Biochemist: The target is the YolD-like family protein from Schinkia azotoformans: MIKDRGTKKWVAMMLPEHVGMVKQSWKDAEKLPKPILDEQALEEIERSILEANETKSELIITYWENGAFKNIIGHVHSIITHQKAIRIEDKFEMRHTVKFSDIIDIRLN

The starting minibinder is: QHHHLEYYIAALLELLYVFLTDPYEDLYSIIERFRYYVKRVARKLGMSEVEIVRILRERFRQMRPSEDIMRKAEYFFRRMLEMLEREEEEQQQ

The predicted pose of the binder on its target:
């Protein structure tokens, strides 16, 4: 079940700092700083979300939440404009609401 | 049902591979977060979490990941099973 990630469109964004440098012991990495993305990176994230919503493509989304980086895999279920967020539904029928401002990387699965 | 099992096992393997290979994830955090998905699948299929994890371990080995990934995966599976088996013993007392 390993997918060939080299054949999919990438909407990856570089973090301001190398991610490996922020990995630490549980207590040392308890609260990681939120990366600051530039305007071009944010626009590319928004474009990728809109495109994936239109094509019903499955995404791998990396986001910051409460001091940690997390991944989810799913499809855009809805775009919640008044909350500036998206709702992703995964294969486990779970729905995840993620703010646009918290997304740091998106790639096609 | 066999088809439902294969669907969820494949989905769990896909998620686990992303967790184990993504530089944003660390092994401590993925044990807690991945278990939530295992619990949900176990409930849907009427299986124990231990049964699900043992299937995942076997199938992940069959994917023949690199040595580095496989070492991370074996550590992950060992810690997950130790936790789950201890909890099952405590619930029987």
């Amino acid at each position: 079940m390993i997918k060939d990630r080299g054949t999919k469109k990438w909407v990856a964004m570089m973090l301001p700092e190398h991610v490996g440098m922020v990995k630490q012991s549980w207590k040392d990495a308890e609260k990681l700083p939120k990366p600051i993305l530039d305007e071009q990176a944010l626009e590319e994230i928004e474009r990728s979300i809109l495109e994936a919503n239109e094509t019903k493509s499955e995404l791998i989304i990396t986001y910051w939440e409460n001091g940690a980086f997390k991944n989810i895999i799913g499809h855009v279920h809805s775009i919640i404009t008044h909350q500036k967020a998206i709702r992703i539904e995964d294969k486990f029928e779970m729905r995840h609401t993620v703010k646009f401002s918290d997304i740091i990387d998106i790639r096609l699965n | 049902q066999h088809h439902h099992l294969e669907y969820y096992i494949a989905a769990l393997l896909e998620l686990l591979y992303v967790f184990l290979t993504d530089p944003y994830e660390d092994l401590y955090s993925i044990i807690e977060r991945f278990r939530y998905y295992v619990k949900r699948v176990a409930r849907k299929l009427g299986m124990s979490e231990v049964e699900i994890v043992r299937i995942l371990r076997e199938r992940f080995r069959q994917m023949r990941p690199s040595e580095d990934i496989m070492r991370k995966a074996e550590y992950f599976f060992r810690r997950m099973l130790e936790m789950l088996e201890r909890e099952e013993e405590e619930q029987q007392q």

Structural biologist: Every structure and binding change we discuss is a computational prediction, not an observation.

Biochemist: Is it correct to say that the p.Arg86Glu candidate is predicted to outperform the starting binder, our baseline?

Structural biologist: No, predicted performance is on par. Binder position 86, in helix 4, makes no lasting contact with the target as arginine or glutamate, which probably explains why reversing its charge matters little. The baseline stays.

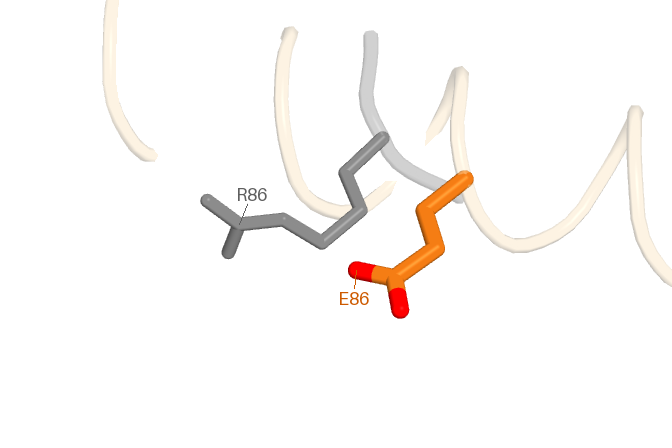
The p.Arg86Glu site, with the old side chain gray and the new one orange; target residues, blue in these close-ups, are too distant to appear. Only one of the repeated predictions is pictured each time, with dashes for its possible hydrogen bonds; the discussion ignores those that don't recur across predictions.

Biochemist: Explain whether combining p.Tyr17Ile, p.Asp26Val and p.Tyr28Leu gains or loses predicted affinity against the baseline.

Structural biologist: It loses predicted affinity, so none is kept. In binder helix 1, Tyr17 rests against target Ile2, a contact the smaller isoleucine gives up. The binder shifts: its loop residue Val26 now meets target Ala29, Leu28 in helix 2 meets target Trp26, and binder Arg33 hydrogen-bonds to the backbone of target Asn71. Those additions apparently fail to compensate, though no single mutation can be blamed.

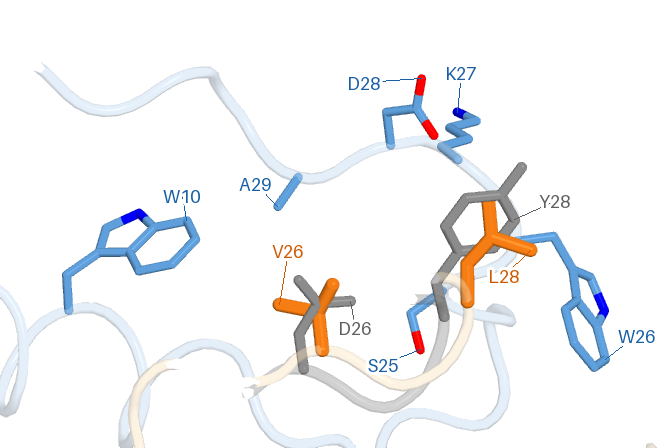
Mutations p.Tyr28Leu and p.Asp26Val near target Trp26 and Ala29, with the old binder overlaid on the new pose.

Biochemist: Tell me whether p.Tyr24Leu gains or loses affinity in the prediction.

Structural biologist: It gains predicted affinity and becomes the baseline. Binder position 24, in the loop after helix 1, lies against target Phe69 both before and after. Leucine keeps a hydrophobic partner for that ring while shedding bulk and a hydroxyl. The pose shifts, so the loop may settle more comfortably, but the contact alone doesn't explain the gain.

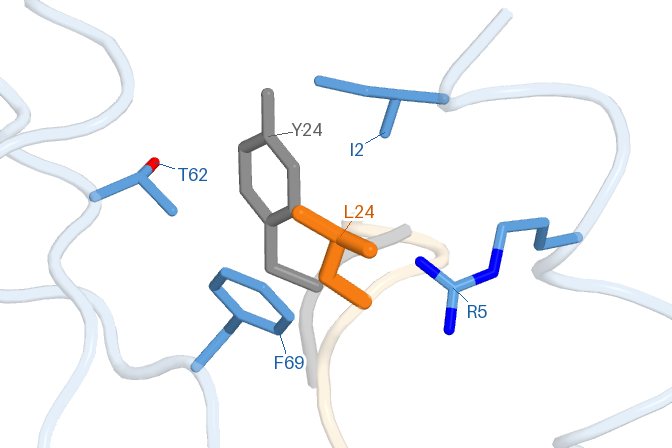
Mutation p.Tyr24Leu with target Phe69, Thr62, Ile2 and Arg5, the old binder overlaid on the new pose.

Biochemist: Up, down or flat: predicted binding after p.Met83Ile?

Structural biologist: Flat. This exchanges one hydrophobic residue for another in binder helix 4, and neither steadily engages the target. The baseline keeps methionine.

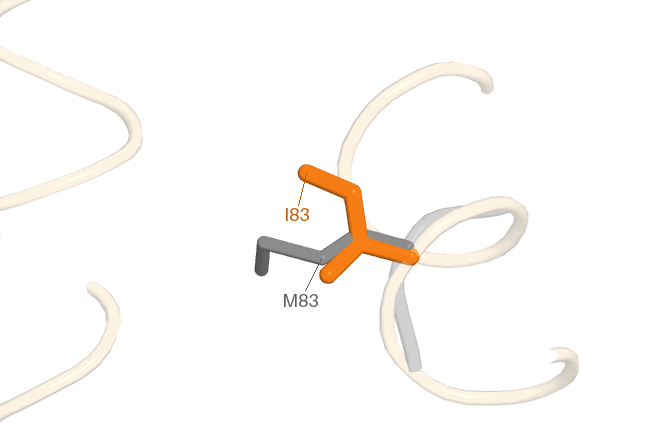
The p.Met83Ile site, with no target residue near enough to draw.

Biochemist: Does combining p.Leu27Phe, p.Arg40Val and p.Met83Ile reduce predicted affinity?

Structural biologist: No, it raises predicted affinity, and all three enter the baseline. In binder helix 2, Arg40 lies against target Phe92 and Met94 and hydrogen-bonds to the Phe92 backbone; valine only grazes those residues. Binder positions 27, also in helix 2, and 83 have no steady target contact before or after. The pose shifts, and the backbone of binder Gln1 gains a hydrogen bond to target Glu93. Since p.Met83Ile alone is neutral, the other mutations are likelier contributors, but I can't separate them, and the contacts offer no clear explanation.

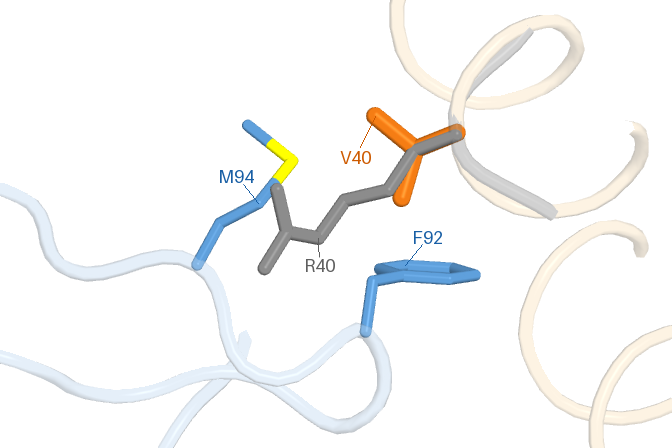
Mutation p.Arg40Val beside target Phe92 and Met94, with the old binder overlaid on the new pose.

Biochemist: Is the p.Tyr8Leu candidate expected to outperform this baseline?

Structural biologist: No, it is predicted to underperform, and we keep Tyr8. That ring in binder helix 1 leans on target Phe92, whereas leucine only brushes Phe92 and neighboring Lys91. As the binder shifts, its Glu14 loses contact with target Ile73, and the Gln1 hydrogen bond goes. I infer that this target loop needs the ring's broad surface, and that being hydrophobic isn't enough.

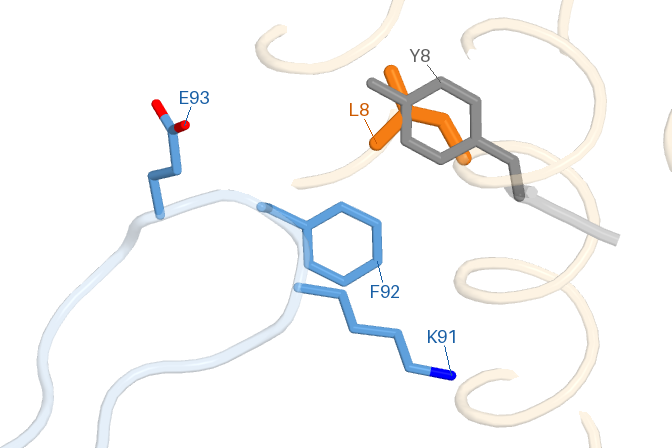
Mutation p.Tyr8Leu beside target Lys91, Phe92 and Glu93.

Biochemist: Explain whether p.Asp68Glu gains or loses predicted affinity relative to the baseline.

Structural biologist: Neither; predicted affinity is conserved, and the baseline stands. The mutation lengthens an acidic side chain in binder helix 4, with no persistent target contact either way. A shift in pose again removes the bond between binder Gln1 and target Glu93, suggesting that it contributes little.

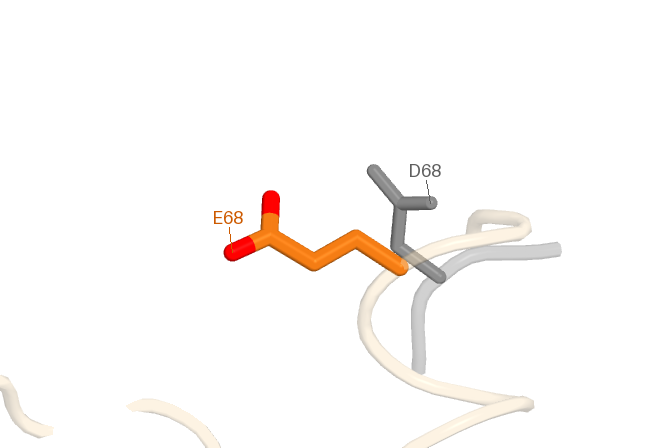
The p.Asp68Glu site, with no target residue within drawing range.

Biochemist: Tell me whether a candidate with p.Leu12Ile, p.Leu15Tyr and p.Leu24Lys gains or loses predicted affinity.

Structural biologist: It loses heavily in the prediction and is dropped. In the baseline, binder Leu12 and Leu15 in helix 1 meet target Phe92 and Ile73, respectively, while loop residue Leu24 meets Phe69. The candidate can't be placed reliably, so its contacts are unknown. Branching near the backbone, added bulk and a charge beside an aromatic ring could each disturb these hydrophobic fits.

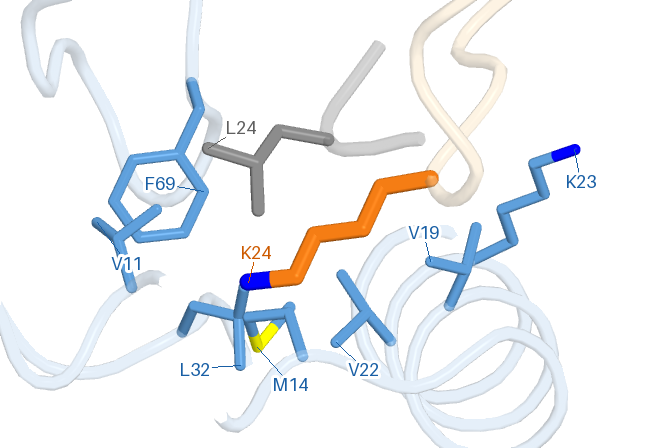
Mutation p.Leu24Lys overlaid on the baseline pose, with target residues including Phe69, Val22 and Lys23.

Biochemist: Up, down or flat: modelled binding after p.Ala11Asn?

Structural biologist: Down, by a lot, so alanine stays. Binder Ala11, in helix 1, nestles against target Lys91 and Phe92. With asparagine, the binder adopts a different pose, where that residue only skims target Asn71 and Ile73. The original spot probably has no room for a larger, polar side chain whose amide needs hydrogen-bond partners.

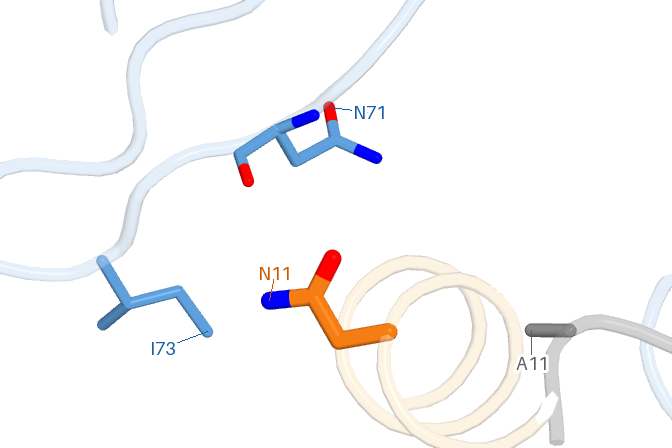
Mutation p.Ala11Asn with target Asn71 and Ile73, the old binder overlaid on the new pose.

Biochemist: Does p.Tyr36Phe reduce the binder's predicted affinity?

Structural biologist: No, it leaves predicted affinity about as is, and the baseline keeps tyrosine. Either ring in binder helix 2 sits against target Met94, so the hydroxyl seems dispensable. The pose shifts and binder Gln1 loses its hydrogen bond, again without evident cost.

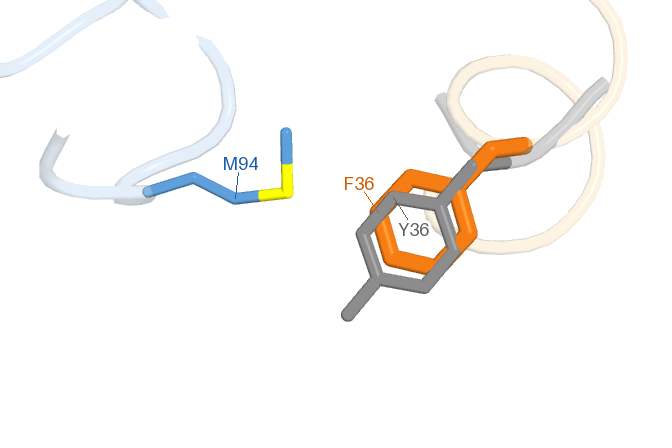
Mutation p.Tyr36Phe beside target Met94.

Biochemist: Is it correct that p.Tyr7Lys, p.Ile30Ala and p.Val41Ala together are predicted to beat the baseline?

Structural biologist: No, that candidate is predicted to underperform and is set aside. Binder Tyr7, in helix 1, lies along target Lys91; lysine hardly reaches it and brings a like charge. In binder helix 2, Ala41 still meets target Phe92, as valine does, while position 30 has no steady target contact either way. The binder shifts, losing its Gln1 bond and its Glu14 contact with target Ile73. Removing the ring may hurt, but the smaller alanines could also loosen the binder's own packing.

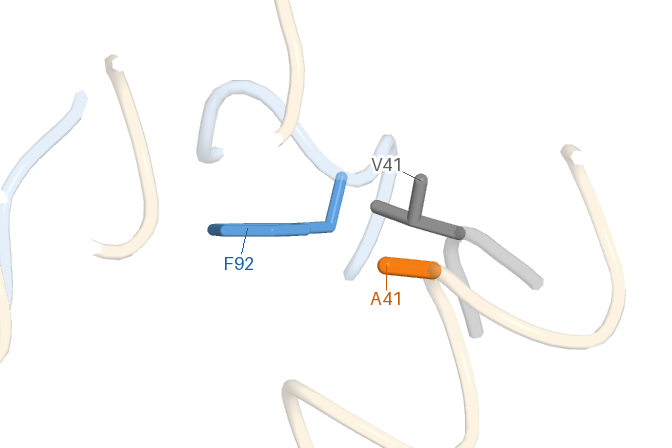
Mutation p.Val41Ala beside target Phe92.

Biochemist: Explain whether p.Tyr7Arg, p.Tyr8Lys and p.Glu25Arg together gain or lose predicted affinity against the baseline.

Structural biologist: They lose a great deal of predicted affinity and aren't carried forward. In the baseline, the binder's tyrosines cover target Lys91 and Phe92, and its loop residue Glu25 hydrogen-bonds to both the side chain and backbone of target Asn71. No dependable pose emerges for the candidate. Arginine can't accept hydrogen bonds as glutamate does, and positive charge near target Lys91 and Lys70 may be repelled, though the effects can't be untangled.

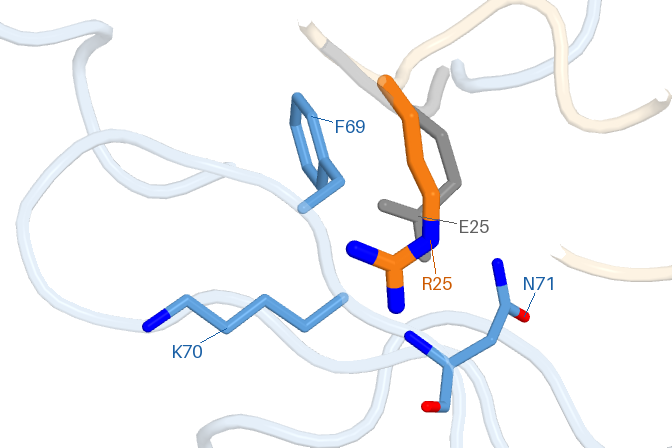
Mutation p.Glu25Arg overlaid on the baseline pose, near target Phe69, Lys70 and Asn71.

Biochemist: Tell me whether p.Phe19Thr gains or loses computed affinity.

Structural biologist: It loses computed affinity, so Phe19 stays. This ring in binder helix 1 covers Asn71 on a target strand, and threonine makes only glancing contact. The pose shifts and the binder's Gln1 bond disappears, but the lost surface is the likelier cause. Even a polar target residue can apparently benefit from a broad neighbor.

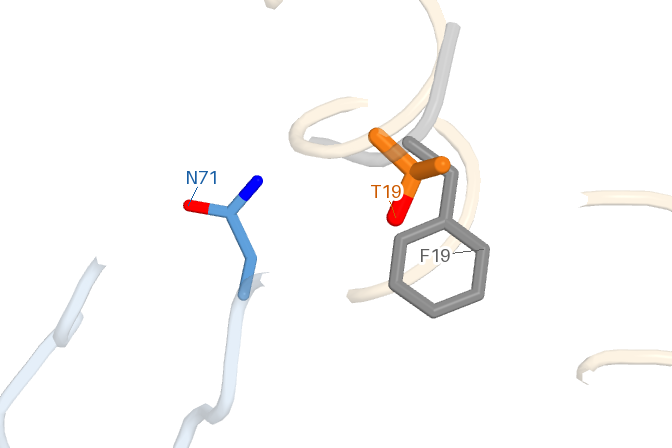
Mutation p.Phe19Thr beside target Asn71, with the old binder overlaid on the new pose.

Biochemist: Up, down or flat: expected binding after p.Tyr28Gln?

Structural biologist: Flat, and the baseline is unchanged. Binder Tyr28, in helix 2, now rests on Lys23 in a target helix, while glutamine finds no steady partner. The shifted binder also loses its Gln1 bond and its Glu14 contact with target Ile73. None of these appears essential.

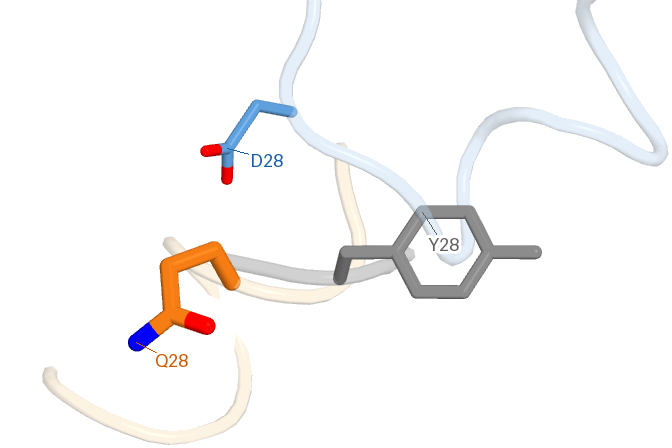
Mutation p.Tyr28Gln near target Asp28, with the old binder overlaid on the new pose.

Biochemist: Does combining p.Tyr8Arg, p.Leu24Gln and p.Asp26Glu reduce predicted affinity?

Structural biologist: Yes, it sharply reduces predicted affinity, and we keep the baseline. There, binder Tyr8 meets target Phe92, and loop residues Leu24 and Asp26 meet target Phe69 and Trp26. The candidate's placement is too uncertain to assign contacts. Charged or polar replacements at 8 and 24 plausibly suit those aromatic partners poorly, but neither is isolated, nor is the longer acid at 26.

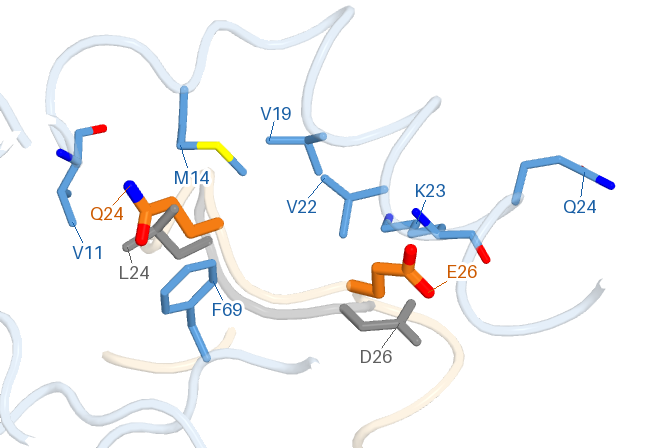
Mutations p.Leu24Gln and p.Asp26Glu overlaid on the baseline pose, with target residues including Phe69, Lys23 and Gln24.

Biochemist: Is it correct to expect p.Tyr7Leu to outperform the baseline?

Structural biologist: No, it is predicted to underperform badly, and Tyr7 stays. With leucine, the binder has no trustworthy placement. Tyrosine's flat ring probably supports the long side chain of target Lys91 in a way leucine can't, consistent with the losses in candidates carrying lysine or arginine here.

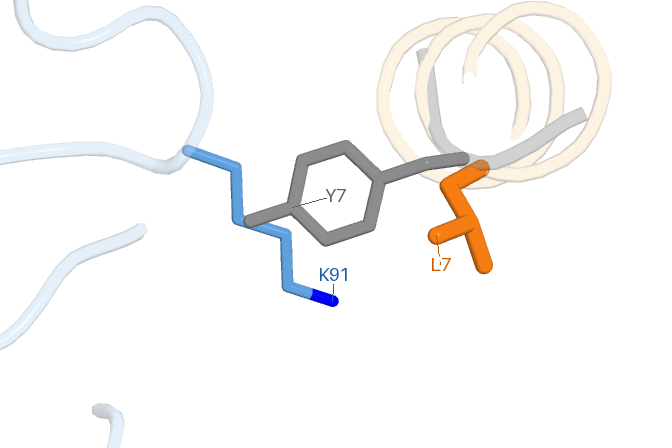
Mutation p.Tyr7Leu overlaid on the baseline pose, beside target Lys91.

Biochemist: Which design comes out best overall?

Structural biologist: The baseline carrying p.Tyr24Leu, p.Leu27Phe, p.Arg40Val and p.Met83Ile. It is predicted to bind better than the start, with a confidently modelled interface. Its sequence is: QHHHLEYYIAALLELLYVFLTDPLEDFYSIIERFRYYVKVVARKLGMSEVEIVRILRERFRQMRPSEDIMRKAEYFFRRMLEILEREEEEQQQ

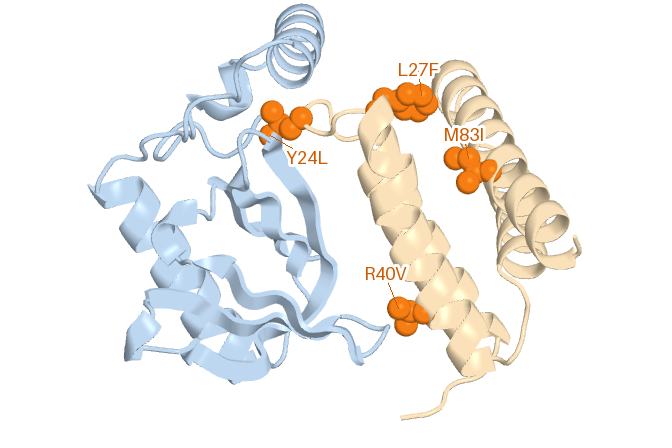
The final complex, with the target pale blue, the binder pale orange and side chains that differ from the start as orange spheres.

Biochemist: What does this target want from a binder?

Structural biologist: The predictions favor close coverage of the target's Lys91 and Phe92 loop, using aromatic rings at binder positions 7 and 8 and a small alanine at 11. Binder Leu12, Tyr37 and Val41 also surround Phe92. Along the target's strands, they favor phenylalanine at binder position 19 against Asn71 and leucine at 24 against Phe69. Either tyrosine or phenylalanine serves at 36, against target Met94.

The modelled interface also has binder Leu15 against target Ile73, hydrogen bonds from binder Asp22 and Glu25 to target Asn71, and salt bridges from binder Glu14 and Lys44 to target Lys91 and Glu93, respectively, although none is tested alone. Binder positions 28, 68, 83 and 86 tolerate the single mutations tried.

The predictions argue against shrinking the rings at 7, 8 or 19 and against a larger polar residue at 11. Less certainly, because those mutations come in groups, they discourage positive charge at 7, 8 or 25 and charged or strongly polar residues at 24.